# Mutations in a nanobody designed against a Bacillaceae extradiol dioxygenase

## Starting design

The starting design was a 117-residue nanobody (VHH) modelled against an extradiol dioxygenase from Bacillaceae. All structures were computed, so every effect on binding is a prediction rather than a measurement.

Target sequence: MAFTSKNIFINLPVVDLEKSTNFFKELGFEINPQFSDETTSCMIISDHIYAMIMIEESFKGFSKKEIVNTTTSAEAIFCLSAESRDQVDKLVKKALTNGGKPYNDPLDHGFMYIWGFQDVDGHLWEVVYMYEDDEMNQQ

Starting nanobody: EVQLVESGGGLVQPGGSLRLSCVGSGRTSSILKMGWYRQAPGQEPEFLARITRLGTTEYADSVKGRFTISRDLAKSTVYLQMDYLKPEDTAVYYCNALLSLIPYEAWGQGTQVTVSS

Residues are numbered sequentially along each chain, not by an antibody scheme.

The binder sat across a target loop, P33 to T39, and the neighbouring strands. In CDR1, L32 packed against target F35, S36 and D37, while K33 hydrogen-bonded to the backbone of target P33, Q34 and S36. In CDR2, L54 lay against target E38 and T39, and T56 hydrogen-bonded to E38.

In CDR3, L98, P103 and E105 surrounded target F35, with L98 and E105 also engaging Q34. Binder I102 and P103 covered target F9, and L101 rested on target F62 while making a backbone hydrogen bond to N11.

Each step mutated the best design so far, called the incumbent, and was compared with it.

## Step 1: L99M+L101Y

With L99M+L101Y applied to CDR3, predicted binding went up. Binder residue 99 only grazed target F35 as either leucine or methionine. Y101 kept the backbone hydrogen bond to target N11 and the contact with F62, and added packing against N11, although binder E105 came away from F35. A longer, partly polar side chain may suit a site bordered by an amide and a ring, but the mutations were not tested separately. Both were carried forward.

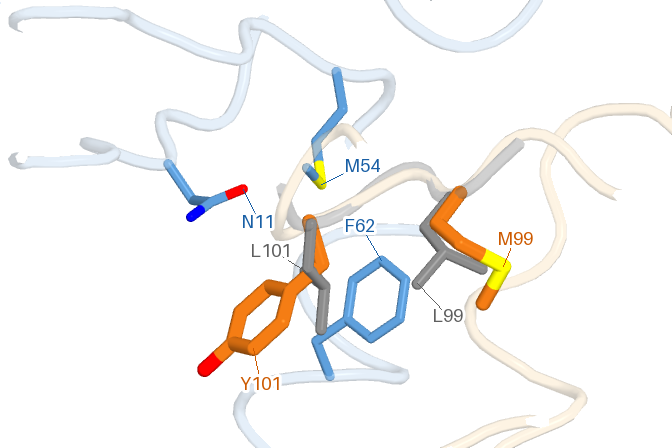
Binder L99M+L101Y with target N11, M54 and F62, showing old side chains in gray, new ones in orange and target residues in blue. Here and below, any dashes link polar atoms that lie close in one sampled model; a bond that most other predictions lack is treated as absent in the text.

## Step 2: T52F

The T52F variant was expected to bind less well than the incumbent. In CDR2, T52 had packed against target D37 and hydrogen-bonded to E38, whereas phenylalanine hardly reached either. The T56 bond to target E38 and the L32 contact with target S36 also disappeared, though binder S30 gained contact with F62. A bulky ring with no hydrogen-bond donor was probably a poor partner for these carboxylates.

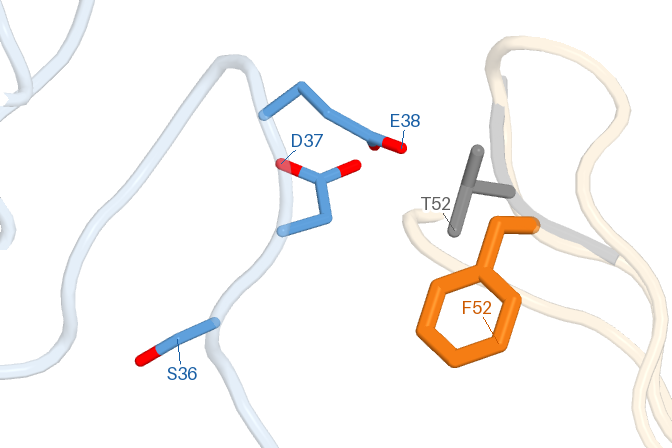
Binder T52F with target S36, D37 and E38.

## Step 3: S30A+R53I

Computed against the incumbent, S30A+R53I was negative for binding. A30 in CDR1 packed against target F62, which serine had only brushed, and residue 53 in CDR2 stayed at the fringe of target D37. These contacts did not explain the loss. Removing a positive charge near an acidic loop may have contributed, but R53I was not isolated.

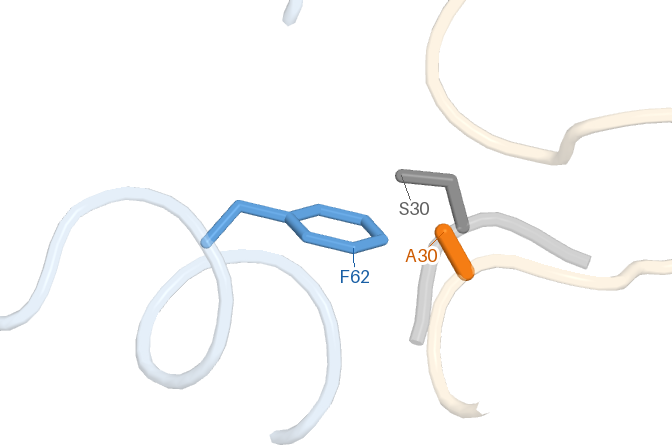
Binder S30A with target F62.

## Step 4: T52R+L54H

For T52R+L54H, the predicted result was a loss of binding. H54 packed against target E38 as leucine had, but R52 found no stable partner, giving up threonine's contacts with target D37 and E38. Binder T56 and L32 again lost their links to E38 and S36, while binder S30 and S100 gained packing on target F62 and T40. The resemblance to T52F suggested that a long residue fitted poorly at 52 even with a complementary charge, although L54H may have shared the cost.

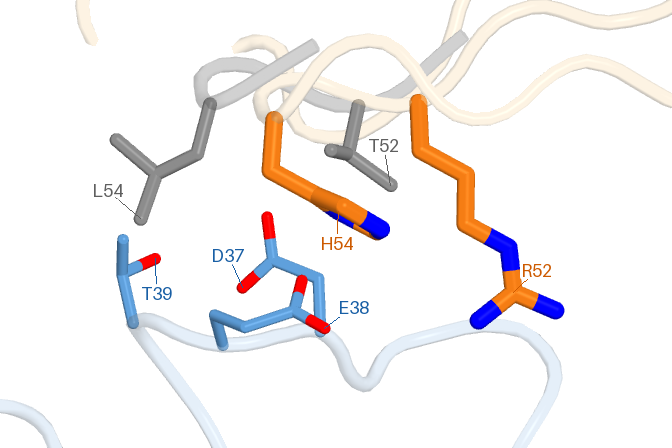
Binder T52R+L54H with target D37, E38 and T39.

## Step 5: Y101R

When Y101R was applied, modelled binding rose. Arginine retained the backbone hydrogen bond to target N11 and the packing on F62, and its side chain now hydrogen-bonded to N11 as well. Nearby, binder P103 shifted from target M52 to Y50, and E105 returned to target F35. Arginine plausibly served both neighbours, with a long chain to lie against the ring and a guanidinium group to donate to the amide. R101 joined M99 in the incumbent.

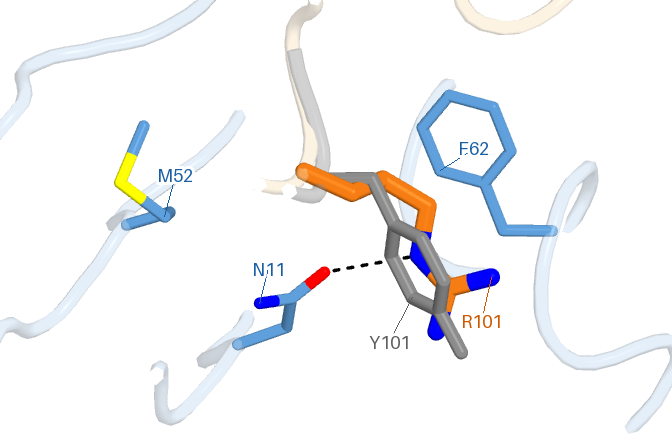
Binder Y101R with target N11, M52 and F62.

## Step 6: Y104F

With Y104F, binding was expected to stay level with the incumbent. This CDR3 residue made only glancing contact with target F35 before and after, so its hydroxyl appeared to contribute little. Tyrosine was retained.

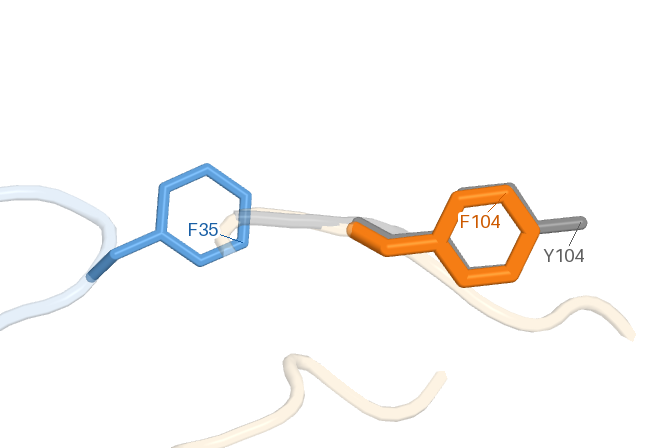
Binder Y104F with target F35.

## Step 7: K33N+L98Q

The computed outcome of K33N+L98Q was weaker binding. Binder K33 had bonded to the backbone of target P33, Q34 and S36, but asparagine reached only Q34. Q98 preserved leucine's packing on target Q34 and F35, while binder L54 lost contact with T39. Lysine's long reach and ammonium group are well suited to a cluster of backbone carbonyls, so shortening it was a likely cause. Placing a polar amide beside F35 could also have hurt.

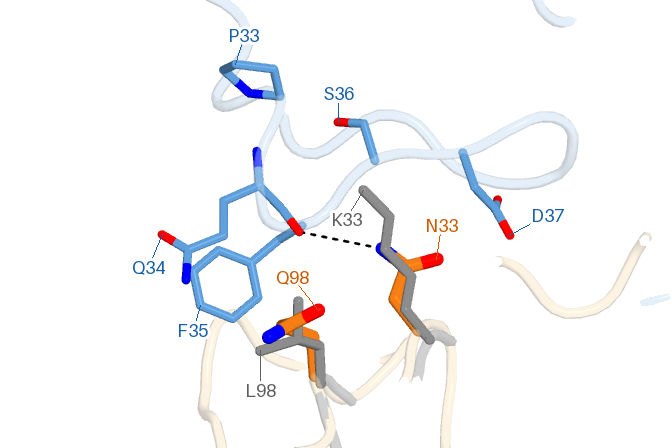
Binder K33N+L98Q with the target loop from P33 to D37.

## Step 8: S100F+Y104F

Binding was predicted to fall below the incumbent's for S100F+Y104F. In CDR3, S100 had lightly touched target T40, M52, M54 and F62. Phenylalanine packed against T40, M54, S58 and F62, and binder R53 gained a hydrogen bond to target S58. F104 remained peripheral to target F35. Because Y104F alone had been neutral, S100F was the likelier cause. The added contacts did not account for the decline, though accommodating the ring may have strained the loop.

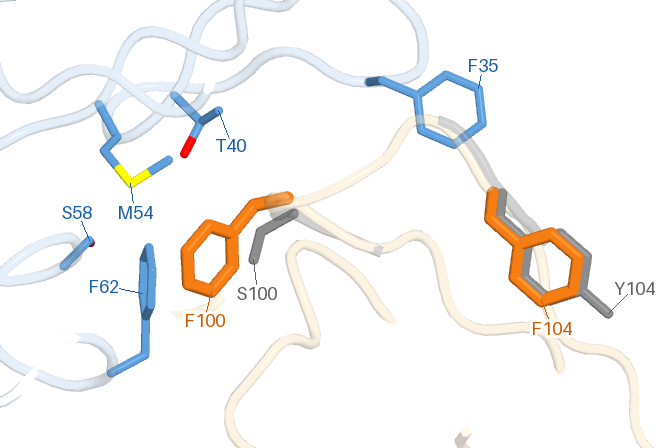
Binder S100F+Y104F with target F35, T40, M54, S58 and F62.

## Step 9: S100G

When S100G was introduced, predicted binding went down. Glycine kept only faint contact with target T40 and M52, losing serine's slight reach to M54 and F62. Binder P103 moved from target Y50 to C42 and M52, and L32 left target S36. Removing the side chain may have made CDR3 too flexible to seat as well.

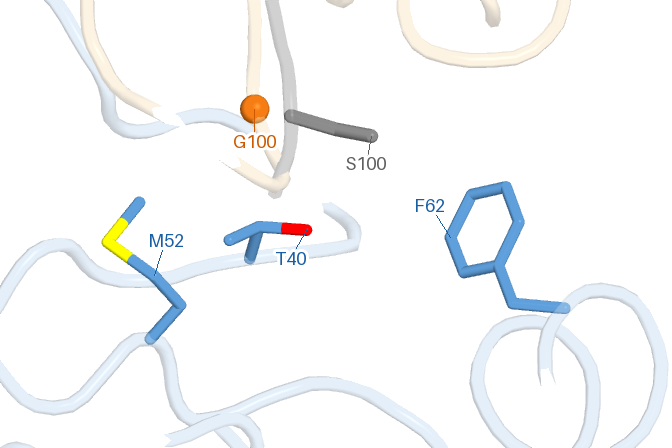
Binder S100G with target T40, M52 and F62.

## Step 10: S100A

The S100A variant was expected to bind about as well as the incumbent. Alanine exchanged serine's scattered light contacts for packing on target F62. The hydroxyl therefore seemed dispensable as long as a small side chain remained. Serine was kept.

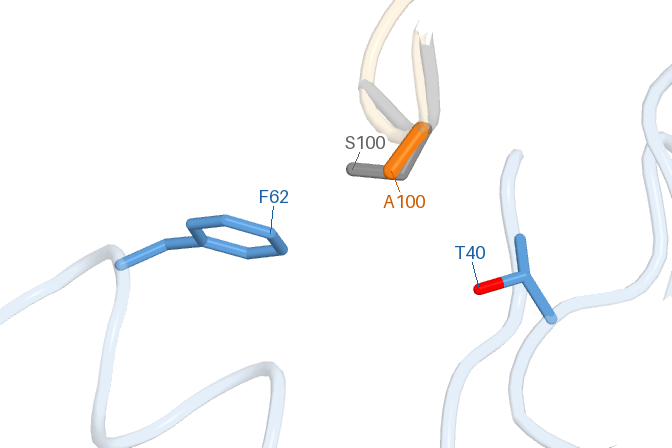
Binder S100A with target T40 and F62.

## Step 11: S30L+L32Y

In the computed comparison, S30L+L32Y was strongly negative for binding. L30 lost serine's marginal contact with target F62. Y32 still packed against target F35 and D37, and replaced leucine's packing on S36 with hydrogen bonds to the backbone of F35 and S36. Binder E105 lost contact with F35. The contacts did not explain so large a drop; enlarging both CDR1 residues may have disturbed the fit against the target loop.

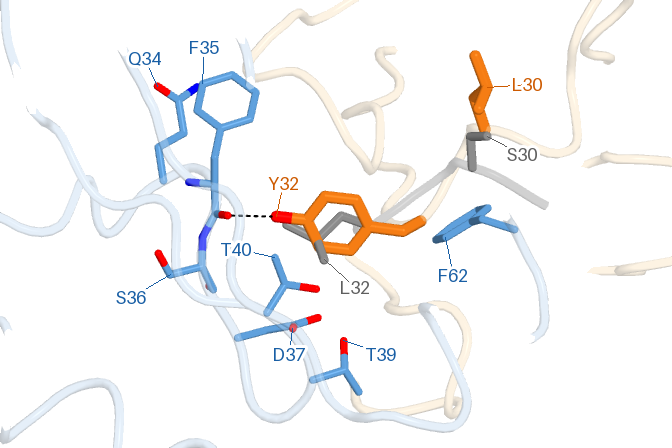
Binder S30L+L32Y with target Q34 to D37, T39, T40 and F62.

## Step 12: S100Y

For S100Y, the modelled result was a loss of binding relative to the incumbent. Tyrosine packed against target T40, M54 and F62, which serine had merely skimmed. This single mutation supported the inference from S100F that an aromatic ring was unfavourable here despite touching more of the target.

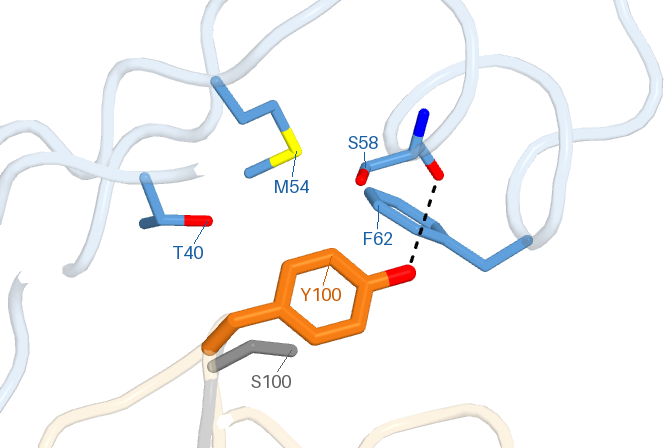
Binder S100Y with target T40, M54, S58 and F62.

## Step 13: K33Q+T52Y

With K33Q+T52Y applied, predicted binding dropped sharply. The complex could not be modelled with confidence, so no contacts could be assigned to the new residues. The pair removed both the lysine that held the backbone of target P33, Q34 and S36 and the threonine bonded to target E38. Losing both anchors on the same loop may have been too much, but their separate effects were unresolved.

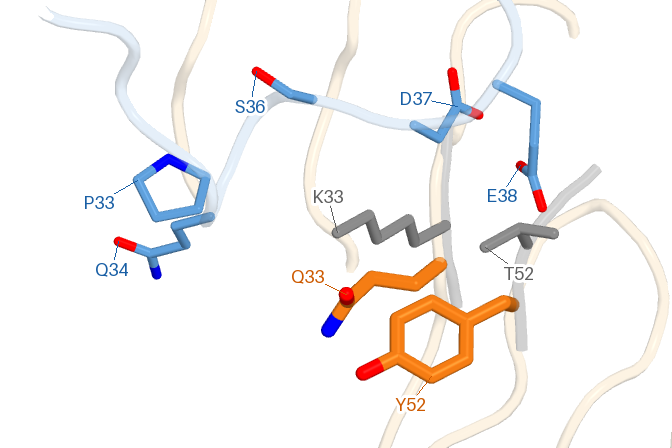
Binder K33Q+T52Y with target P33, Q34, S36, D37 and E38.

## Step 14: L54R

Binding of the L54R variant was expected to match the incumbent's. Arginine packed against target E38 and T39 just as leucine had, without forming a hydrogen bond. A positive charge near the glutamate thus brought no evident benefit, and leucine stayed.

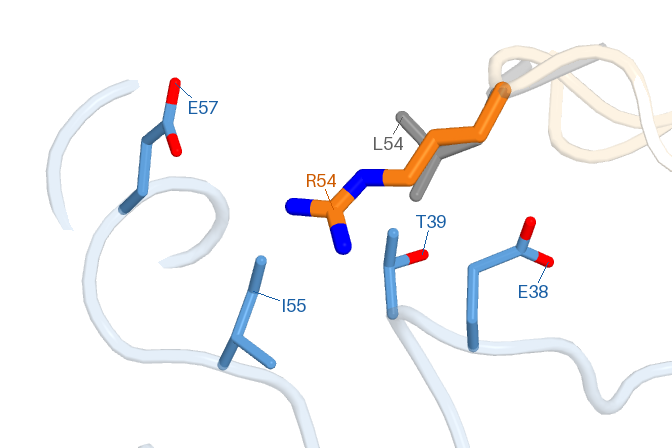
Binder L54R with target E38, T39, I55 and E57.

## Step 15: S100P+Y104W

The computed effect of S100P+Y104W on binding was unfavourable. P100 packed against target F62 in place of serine's light contacts, W104 still only skirted target F35, and binder L32 lost contact with S36. Since alanine had reached F62 without penalty, proline's constraint on the backbone was a possible cause, although the larger ring at 104 could not be excluded.

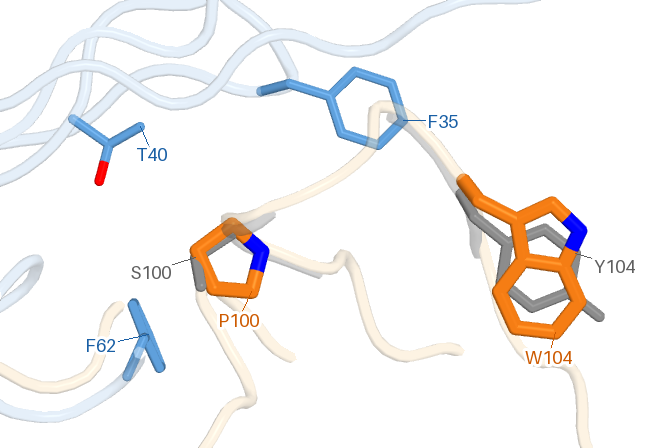
Binder S100P+Y104W with target F35, T40 and F62.

## Step 16: T52N

For T52N, the predicted result was a gain in binding over the incumbent. Threonine had hydrogen-bonded to target E38 alone, whereas asparagine bonded to both D37 and E38. Binder P103 also gained packing on target C42. A compact amide apparently supplied donors at the right distance for the acidic pair, which was consistent with the losses in variants carrying larger residues here. N52 was carried forward.

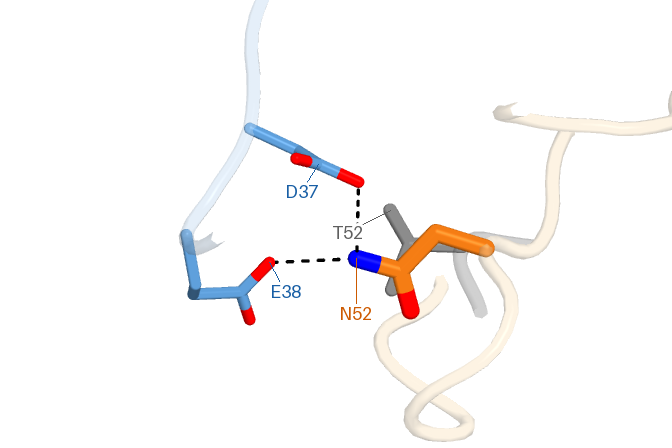
Binder T52N with target D37 and E38.

## Final design

The best design carried T52N+L99M+L101R relative to the start. Its interface was modelled with confidence, and it was predicted to bind far better than the starting nanobody.

Final nanobody: EVQLVESGGGLVQPGGSLRLSCVGSGRTSSILKMGWYRQAPGQEPEFLARINRLGTTEYADSVKGRFTISRDLAKSTVYLQMDYLKPEDTAVYYCNALMSRIPYEAWGQGTQVTVSS

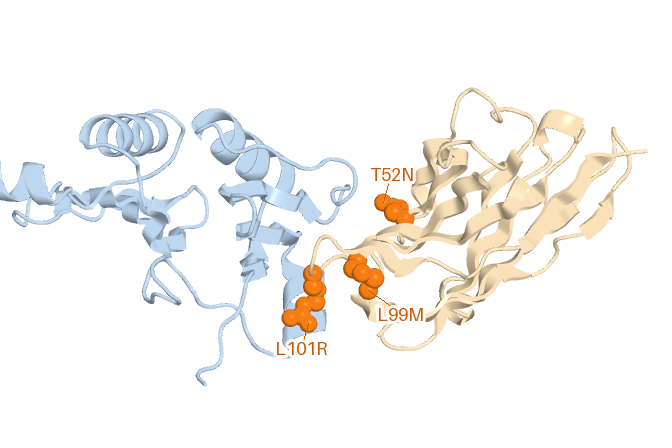
The final complex, with the target in pale blue, the binder in pale orange and the side chains that differ from the start as orange spheres.

## What the predictions favoured

On the target loop, the predictions favoured well-placed hydrogen-bond donors: lysine at binder position 33 for the backbone of P33, Q34 and S36, asparagine at 52 for D37 and E38, and T56 beside E38. In CDR3, arginine at 101 best bridged target N11 and F62.

Binder L32, L98, I102 and P103 supplied nonpolar packing around target F35 and F9, with P103 extending to C42 and Y50 and E105 also resting on F35. Most of these were never varied alone, so their support came mainly from the modelled contacts. Position 100 was best left as serine or alanine. Position 54 accepted leucine or arginine, position 104 accepted tyrosine or phenylalanine, and the contribution of M99 remained unknown.

The predictions disfavoured bulky residues at 52 and aromatics or glycine at 100. On the weaker evidence of paired mutations, they also argued against replacing K33, enlarging 30 and 32 together, combining S30A with R53I, or placing proline at 100. Additional contacts alone were not a reliable sign of better predicted binding.